# Reading a nanobody interface with an N-acetyltransferase domain

A small loop alanine sits at the heart of this target site, with nanobody side chains gathered around it. The target is an N-acetyltransferase domain-containing protein from Maritalea, possibly just one domain. All structures and binding changes here come from computation, not experiment.

Target sequence: MYSSEDTLNAIVDLDIALLKDHTEAAGDHFDRDSHRLALKERFESAEITTVWRDDRLIAYSFIWPKDDCWFVGGFAIHPKHRNAAIMGELMVQLLAHTKAGPARRVESNVYKTNQLSMDFHRKLGFEIIRENEKGVAFSQTIDVLKQHPIVRRAIKRVSRGEINGP

Starting nanobody: QVQLQESGGGLVQAGGSLRLSCAASGYTSGIRIMGWYRQAPGKEREFVAAIFGSRGTNYADSVKGRFTISRDNAKNTVYLQMNSLKPEDTAVYYCAALVSGRAGEFYWGQGTQVTVSS

Backbone model:
């Protein structure tokens, strides 16, 4: 069982492992306390999905309604767990949240340098709808995403009780 | 298993107000999202409003500006304040909850009737 406080601390720890060196190499200071505060504010307006293994947070993302779509941000998967099964587990939880409104598309903005996220969106069949020098906006319908083999397999595992959220 | 109990429905004149409540019991620690749907006779059930996180909200266009969803974090209770009611708001209102670990599964309350007379 993972409290909101435990979840927040785990997200901060994962983000430090994934982002701290990149942030500081770019000349910025990574401050744990200010990062933690920003994440708490995100919890106020968005819903989080998480994937846990052996009491460690290995993946998370946020989703919220924006304009006429569901917007996904804050996407992370621990490097040692970047596989189709974990991607599917995260996606099935994200898609379950889309029942809380009428929008039928999912969108995200991804930096071109974020190879994990770029590969994830391409693998799941997202379409690029905008692009500039730094990044792309991906979009796809919920119906198409649910039909993807990675997602369909994860849906079956959830229905059989083989994977759960916290 | 989660049980949802709605209250606050009734008969009201157009322009009036009602406040619906939905109290959750059972496995409430797993509830991620709570919200309201409605179903008028001969129509499909439609989304009205939902609350997620501590105060993230989403509304159907037909109720924006007139309805407000809120949550009492301590009581596992969600409210729908309905102002400036119109005859077309007449419906059975259902509380719904999305529970973690169950893809695509909502739990539903029994519904409460709201009737708006002209």
């Amino acid at each position: 069982m993972y409290s909101s406080e435990d979840t927040l601390n785990a997200i901060v720890d994962l983000d430090i492992a994934l982002l701290k060196d990149h942030t500081e190499a770019a000349g910025d200071h990574f401050d744990r306390d200010s990062h933690r505060l920003a994440l708490k504010e995100r919890f106020e307006s968005a819903e989080i999905t998480t994937v846990w293994r052996d009491d460690r947070l290995i993946a998370y993302s946020f989703i919220w309604p924006k304009d006429d779509c569901w917007f996904v941000g804050g996407f992370a998967i621990h490097p040692k767990h970047r596989n189709a099964a974990i991607m599917g587990e995260l996606m099935v939880q994200l898609l379950a949240h889309t029942k809380a409104g009428p929008a039928r598309r999912v969108e995200s903005n991804v930096y071109k340098t974020n190879q994990l996220s770029m590969d994830f969106h391409r693998k799941l069949g997202f379409e690029i709808i905008r692009e500039n020098e730094k990044g792309v906006a991906f979009s796809q319908t919920i119906d198409v995403l649910k039909q993807h083999p990675i997602v369909r397999r994860a849906i079956k595992r959830v229905s059989r009780g083989e994977i759960n959220g916290p | 298993q989660v049980q949802l109990q709605e209250s606050g429905g009734g008969l009201v004149q157009a322009g009036g107000s009602l406040r619906l409540s939905c109290a959750a019991s059972g496995y409430t620690s797993g509830i991620r999202i709570m919200g309201w749907y409605r179903q008028a006779p001969g129509k499909e059930r439609e989304f009205v409003a939902a609350i997620f996180g501590s105060r993230g909200t989403n509304y159907a266009d037909s109720v924006k500006g007139r309805f407000t969803i809120s949550r009492d974090n301590a009581k596992n209770t969600v409210y729908l304040q309905m102002n400036s009611l119109k005859p077309e708001d007449t419906a059975v209102y259902y509380c719904a909850a999305l529970v973690s670990g169950r893809a695509g599964e909502f739990y539903w309350g029994q519904g409460t009737q709201v009737t708006v007379s002209s």

Numbering is sequential along each chain, without an antibody scheme. That alanine is target A100, flanked by a helix carrying H97 and K99; acidic target residues E44 and E47 face CDR2. Each design makes replacements in the reference, the best nanobody so far, and is compared with it.

## Design 1

The replacements are S to R at position 54 (CDR2) and A to M at position 103 (CDR3). The serine grazes target E44, and the alanine rests against target V158. Computed binding holds about level, so the reference stays. Binder R54 adds a salt bridge and backbone hydrogen bond to target E44, and binder M103 meets target V92, without net benefit.

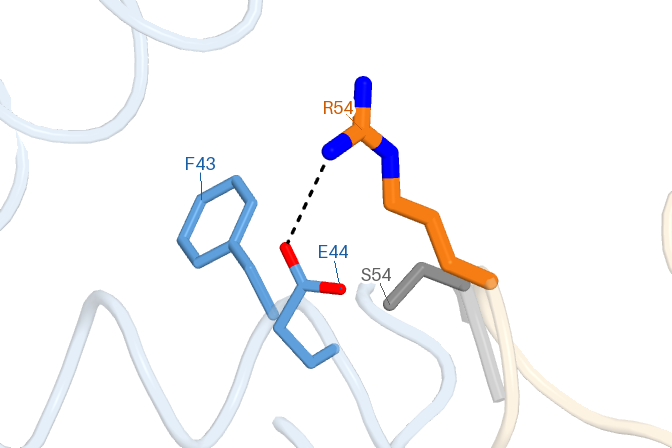
S to R at position 54 beside target F43 and E44, with the old side chain gray, the new one orange and target residues blue. These views use one predicted model apiece and draw its polar contacts as dashes; the text follows the consensus of the predictions, so the two can differ.

## Design 2

F to L at position 106 alters a CDR3 residue lying against target K99. The design ranks about the same and is not kept. Leucine preserves the contact, suggesting that the lysine's hydrocarbon stem needs no aromatic partner.

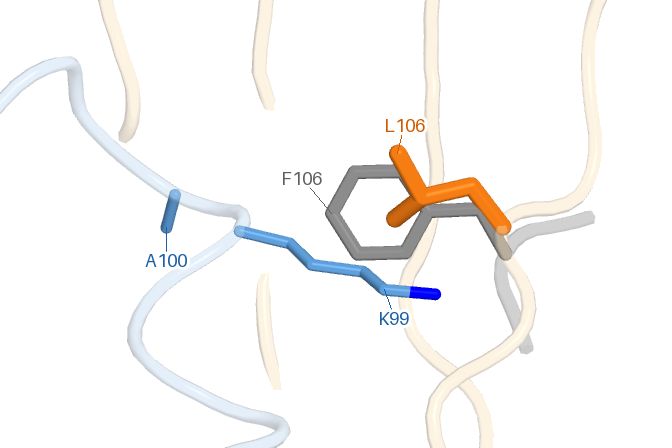
F to L at position 106, near target K99 and A100.

## Design 3

A to M at position 103 joins F to W at position 106, where the old residues touch target V158 and K99 respectively. By the model, this design is far less likely to bind. It cannot be placed reliably. Methionine appeared in design 1 without a net loss, so suspicion falls on the bulky tryptophan.

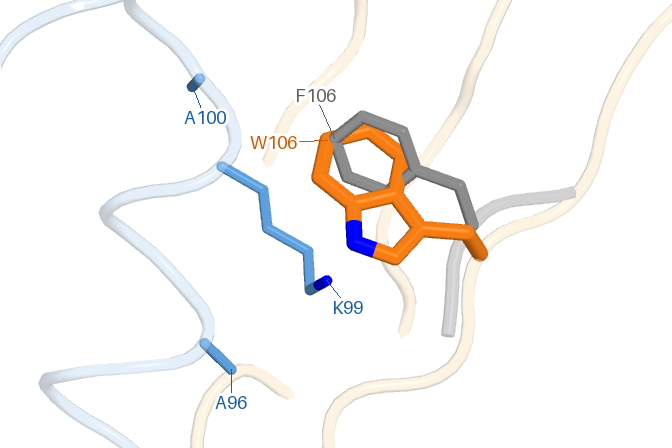
F to W at position 106, overlaid on the earlier pose, with target A96, K99 and A100.

## Design 4

This design combines F to I at position 52 (CDR2) and G to T at position 101 (CDR3). The phenylalanine contacts target E47 and P65; the glycine brushes target G165. It ranks worse. Its position on the target is uncertain, and either replacement could be responsible.

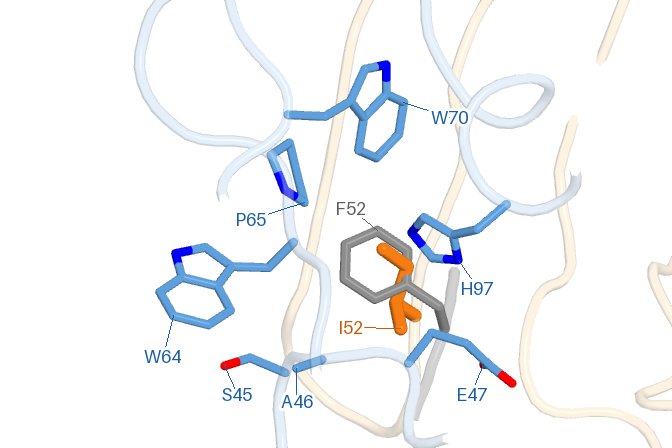
F to I at position 52, among target E47, P65 and W70.

## Design 5

S to P at position 29 (CDR1) accompanies S to K at position 54. The first serine has no lasting target contact, and the second grazes target E44. Computed binding goes up, making this the reference.

Binder K54 lies against target E44, forming a salt bridge and a backbone hydrogen bond. Binder P29 makes no lasting contact but might stiffen its loop. Arginine made the same contacts in design 1 without a net gain, so charge pairing cannot simply take the credit.

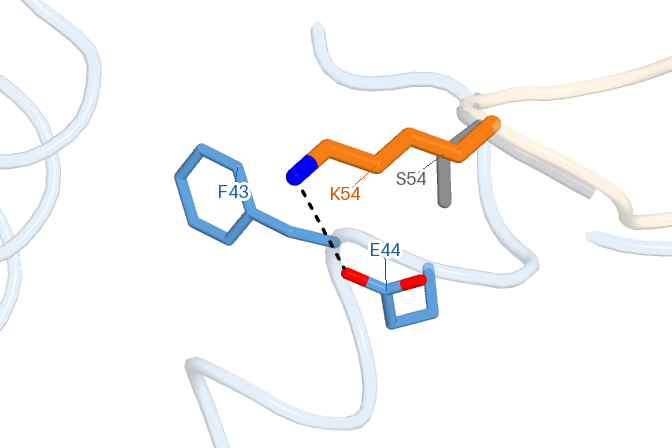
S to K at position 54, beside target F43 and E44.

## Design 6

The replacements are G to P at position 56 and G to D at position 101. These glycines lightly touch target E44 and S45, and the target's C-terminal tail, respectively. The design ranks far worse. No dependable pose emerges, perhaps because one or both loops need glycine's backbone freedom.

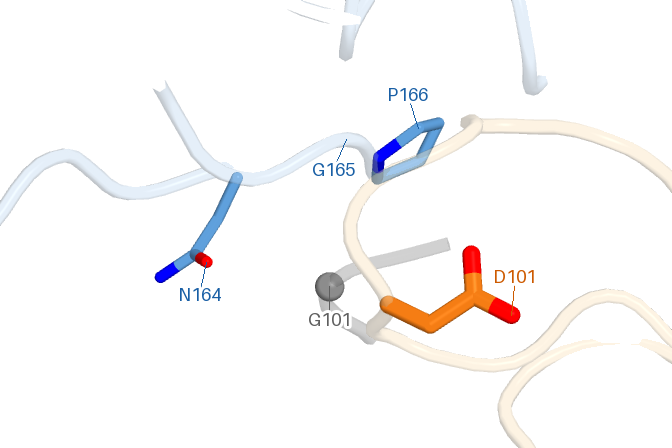
G to D at position 101, near target N164, G165 and P166.

## Design 7

F to I at position 52 now comes alone, where the ring lies against target S45 and E47. The design is more likely to bind, by the model, and becomes the reference.

Binder I52 nestles against target A46, P65 and W70, while binder L98 gains contact with target A96. A compact, branched side chain probably fits this nonpolar patch better. That points to threonine 101 as the trouble in design 4, although the background differed.

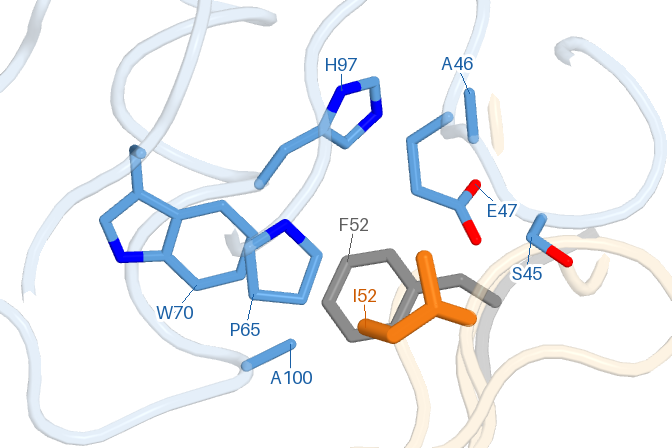
F to I at position 52, with target A46, P65 and W70.

## Design 8

A to V at position 50 pairs with I to F at position 52. The alanine touches target A100, and the isoleucine touches target A46, P65 and W70. Computed binding goes down sharply, and no trustworthy pose remains. Only the valine distinguishes this sequence from design 5, suggesting there is little spare room opposite target A100.

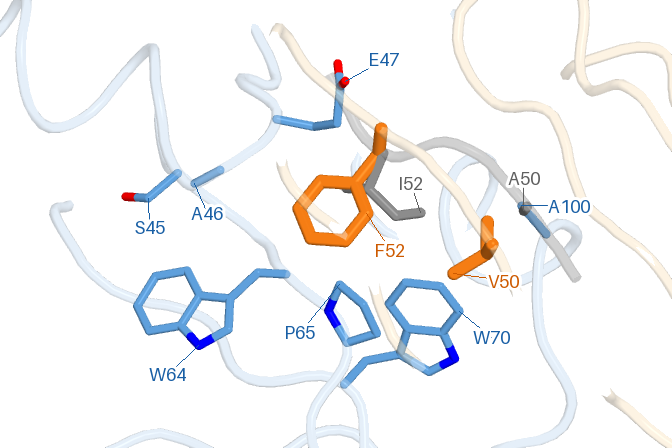
I to F at position 52 and A to V at position 50, near target P65, W70 and A100.

## Design 9

N to T at position 58 (CDR2) comes with R to F at position 102 (CDR3). The asparagine touches target P65 and hydrogen-bonds to the backbone of target A100; the arginine has no regular partner. This design ranks far worse. Its placement is unreliable. Threonine may be too short for that hydrogen bond, though the phenylalanine could also matter.

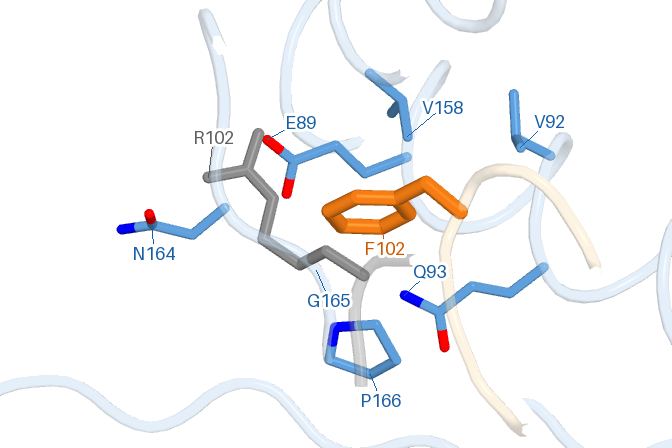
R to F at position 102, near target V92, Q93 and V158.

## Design 10

The replacements are I to T at position 33 (CDR1) and R to L at position 55 (CDR2). The isoleucine contacts target E47, H97 and A100, while the arginine shares a backbone hydrogen bond with target E44. The model finds binding far less likely.

Binder T33 hydrogen-bonds to target E47 but leaves H97 and A100, and binder G53 loses its bond to target E47. Binder L55 keeps the backbone bond while removing a positive charge. New hydrogen bonds, including those from binder R32, apparently cannot offset these losses.

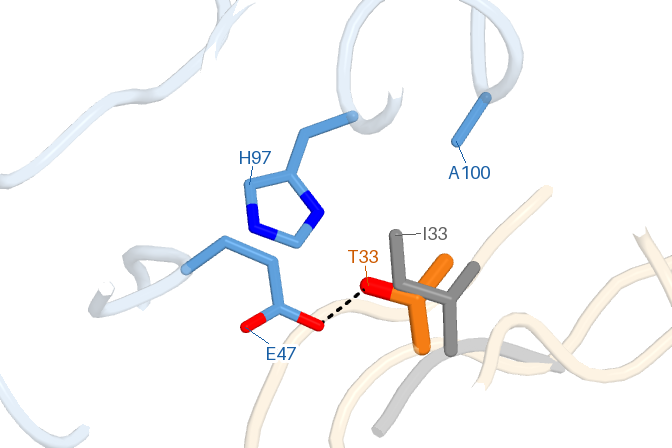
I to T at position 33, with target E47, H97 and A100.

## Design 11

N to Q at position 58 joins R to L at position 102. The asparagine contacts target P65 and the A100 backbone; the arginine lacks a consistent contact. Computed binding goes down steeply, leaving the pose uncertain. A longer amide may miss the hydrogen bond, but as in design 9, losing the arginine could explain the result.

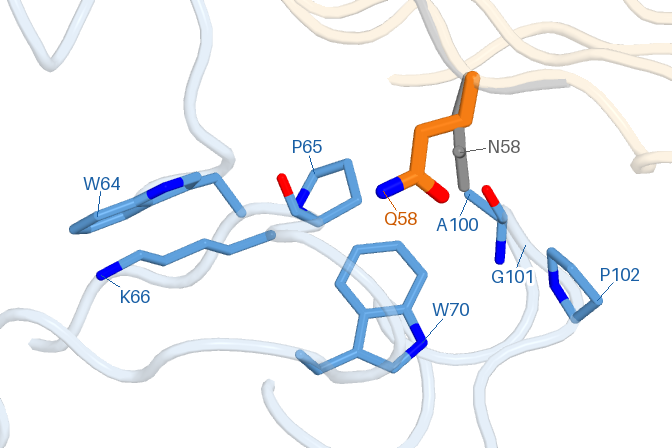
N to Q at position 58, overlaid on the earlier pose, near target P65 and A100.

## Design 12

F to W at position 106 is the sole replacement, at the residue resting against target K99. The design ranks far worse. It has no reliable pose, and here tryptophan alone is responsible. Since leucine was tolerated, the larger ring is probably too bulky.

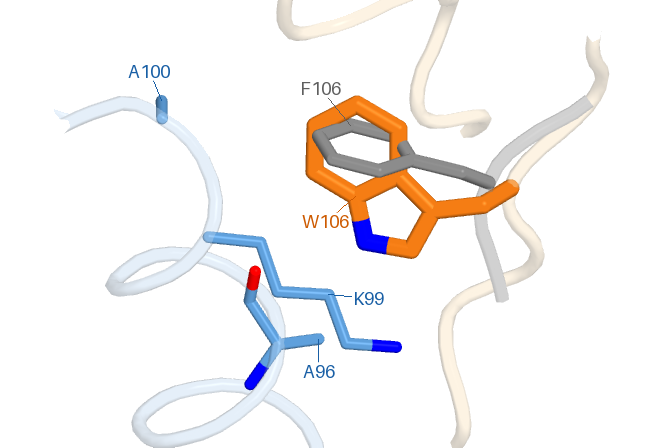
F to W at position 106, overlaid on the earlier pose, beside target A96, K99 and A100.

## Design 13

I to F at position 52 and K to S at position 54 restore starting residues. The isoleucine contacts target A46, P65 and W70, and the lysine contacts target E44. By the model, the design is less likely to bind.

Binder F52 touches target A46, E47, W64 and P65 but misses W70, and binder L98 leaves target A96. Binder S54 still hydrogen-bonds to the target E44 backbone. Losing the isoleucine's fit plausibly contributes, consistent with design 7.

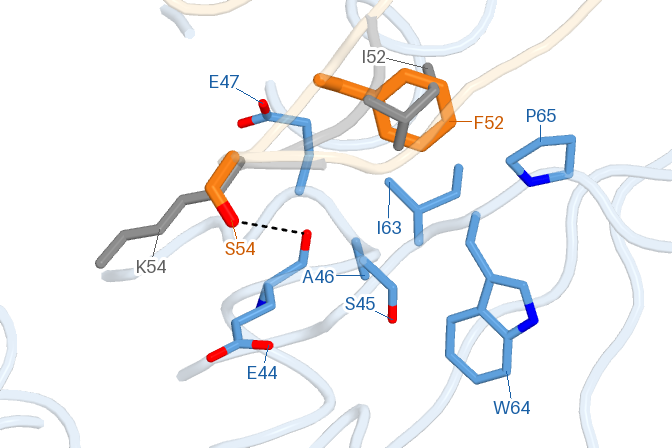
I to F at position 52 and K to S at position 54, near target E44, A46 and P65.

## Design 14

G to A at position 101 accompanies F to S at position 106. The glycine skims target Q93, and the phenylalanine lies against target K99. Computed binding goes down a long way.

Neither new residue holds a target contact, and binder L98 shifts from target A96 toward K99 and A100. Serine is probably too small and polar to cover the lysine, though losing glycine may also hurt.

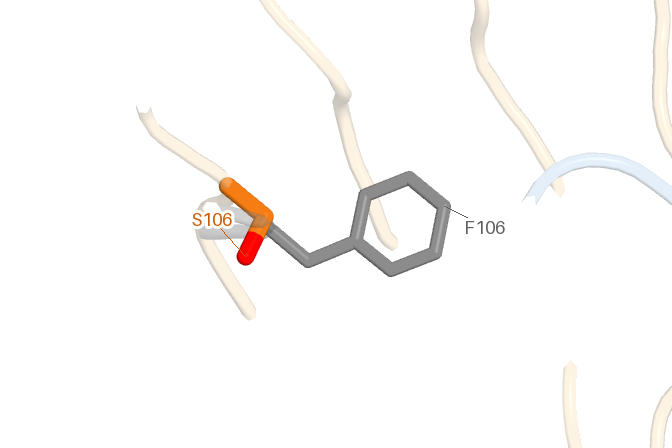
F to S at position 106, with the old binder overlaid on the new pose and no target residue close enough to draw.

## Design 15

A to M at position 103 pairs with G to A at position 104. The alanine brushes target Q93; the glycine brushes target A96, K99 and E162. The design ranks better and becomes the reference.

Binder M103 reaches target V92, V158 and S159, binder A104 makes only light contacts, and binder R102 gains a hydrogen bond to the target V158 backbone. Methionine plausibly fills space between the helices, but it brought no net gain in design 1 and may depend on its neighbours.

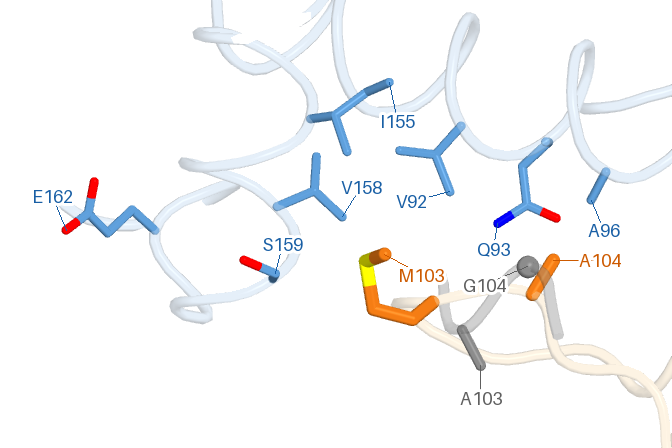
A to M at position 103 and G to A at position 104, near target V92, V158 and S159.

## The final design

Design 15 is the overall best and ranks far better than the start, with a confidently predicted interface. It carries binder P29, I52, K54, M103 and A104.

Final nanobody: QVQLQESGGGLVQAGGSLRLSCAASGYTPGIRIMGWYRQAPGKEREFVAAIIGKRGTNYADSVKGRFTISRDNAKNTVYLQMNSLKPEDTAVYYCAALVSGRMAEFYWGQGTQVTVSS

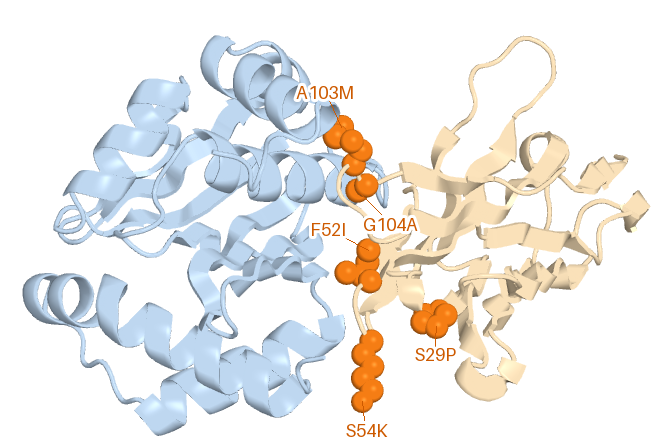
The final complex, with the target pale blue, the binder pale orange and side chains differing from the start as orange spheres.

## What this target wants

The predictions favor close nonpolar contact around target A100, supplied by binder I33, F47 and a small A50, with binder L98 against target A96 and H97. Binder Y37 and N58 hydrogen-bond to this stretch's backbone. Target P65 and W70 suit isoleucine at binder position 52, while target K99 accepts phenylalanine or leucine at position 106.

At the edges, the favored design sets binder K54 and R55 against target E44, and binder R102 and M103 against the helix bearing target V158. These assignments are less certain because their replacements came in pairs.

The predictions most clearly disfavor tryptophan at binder position 106 and valine at 50. Replacing binder I33, R55, G56, N58, G101 or R102, or putting serine at 106, also looks risky, though the evidence comes only from paired replacements.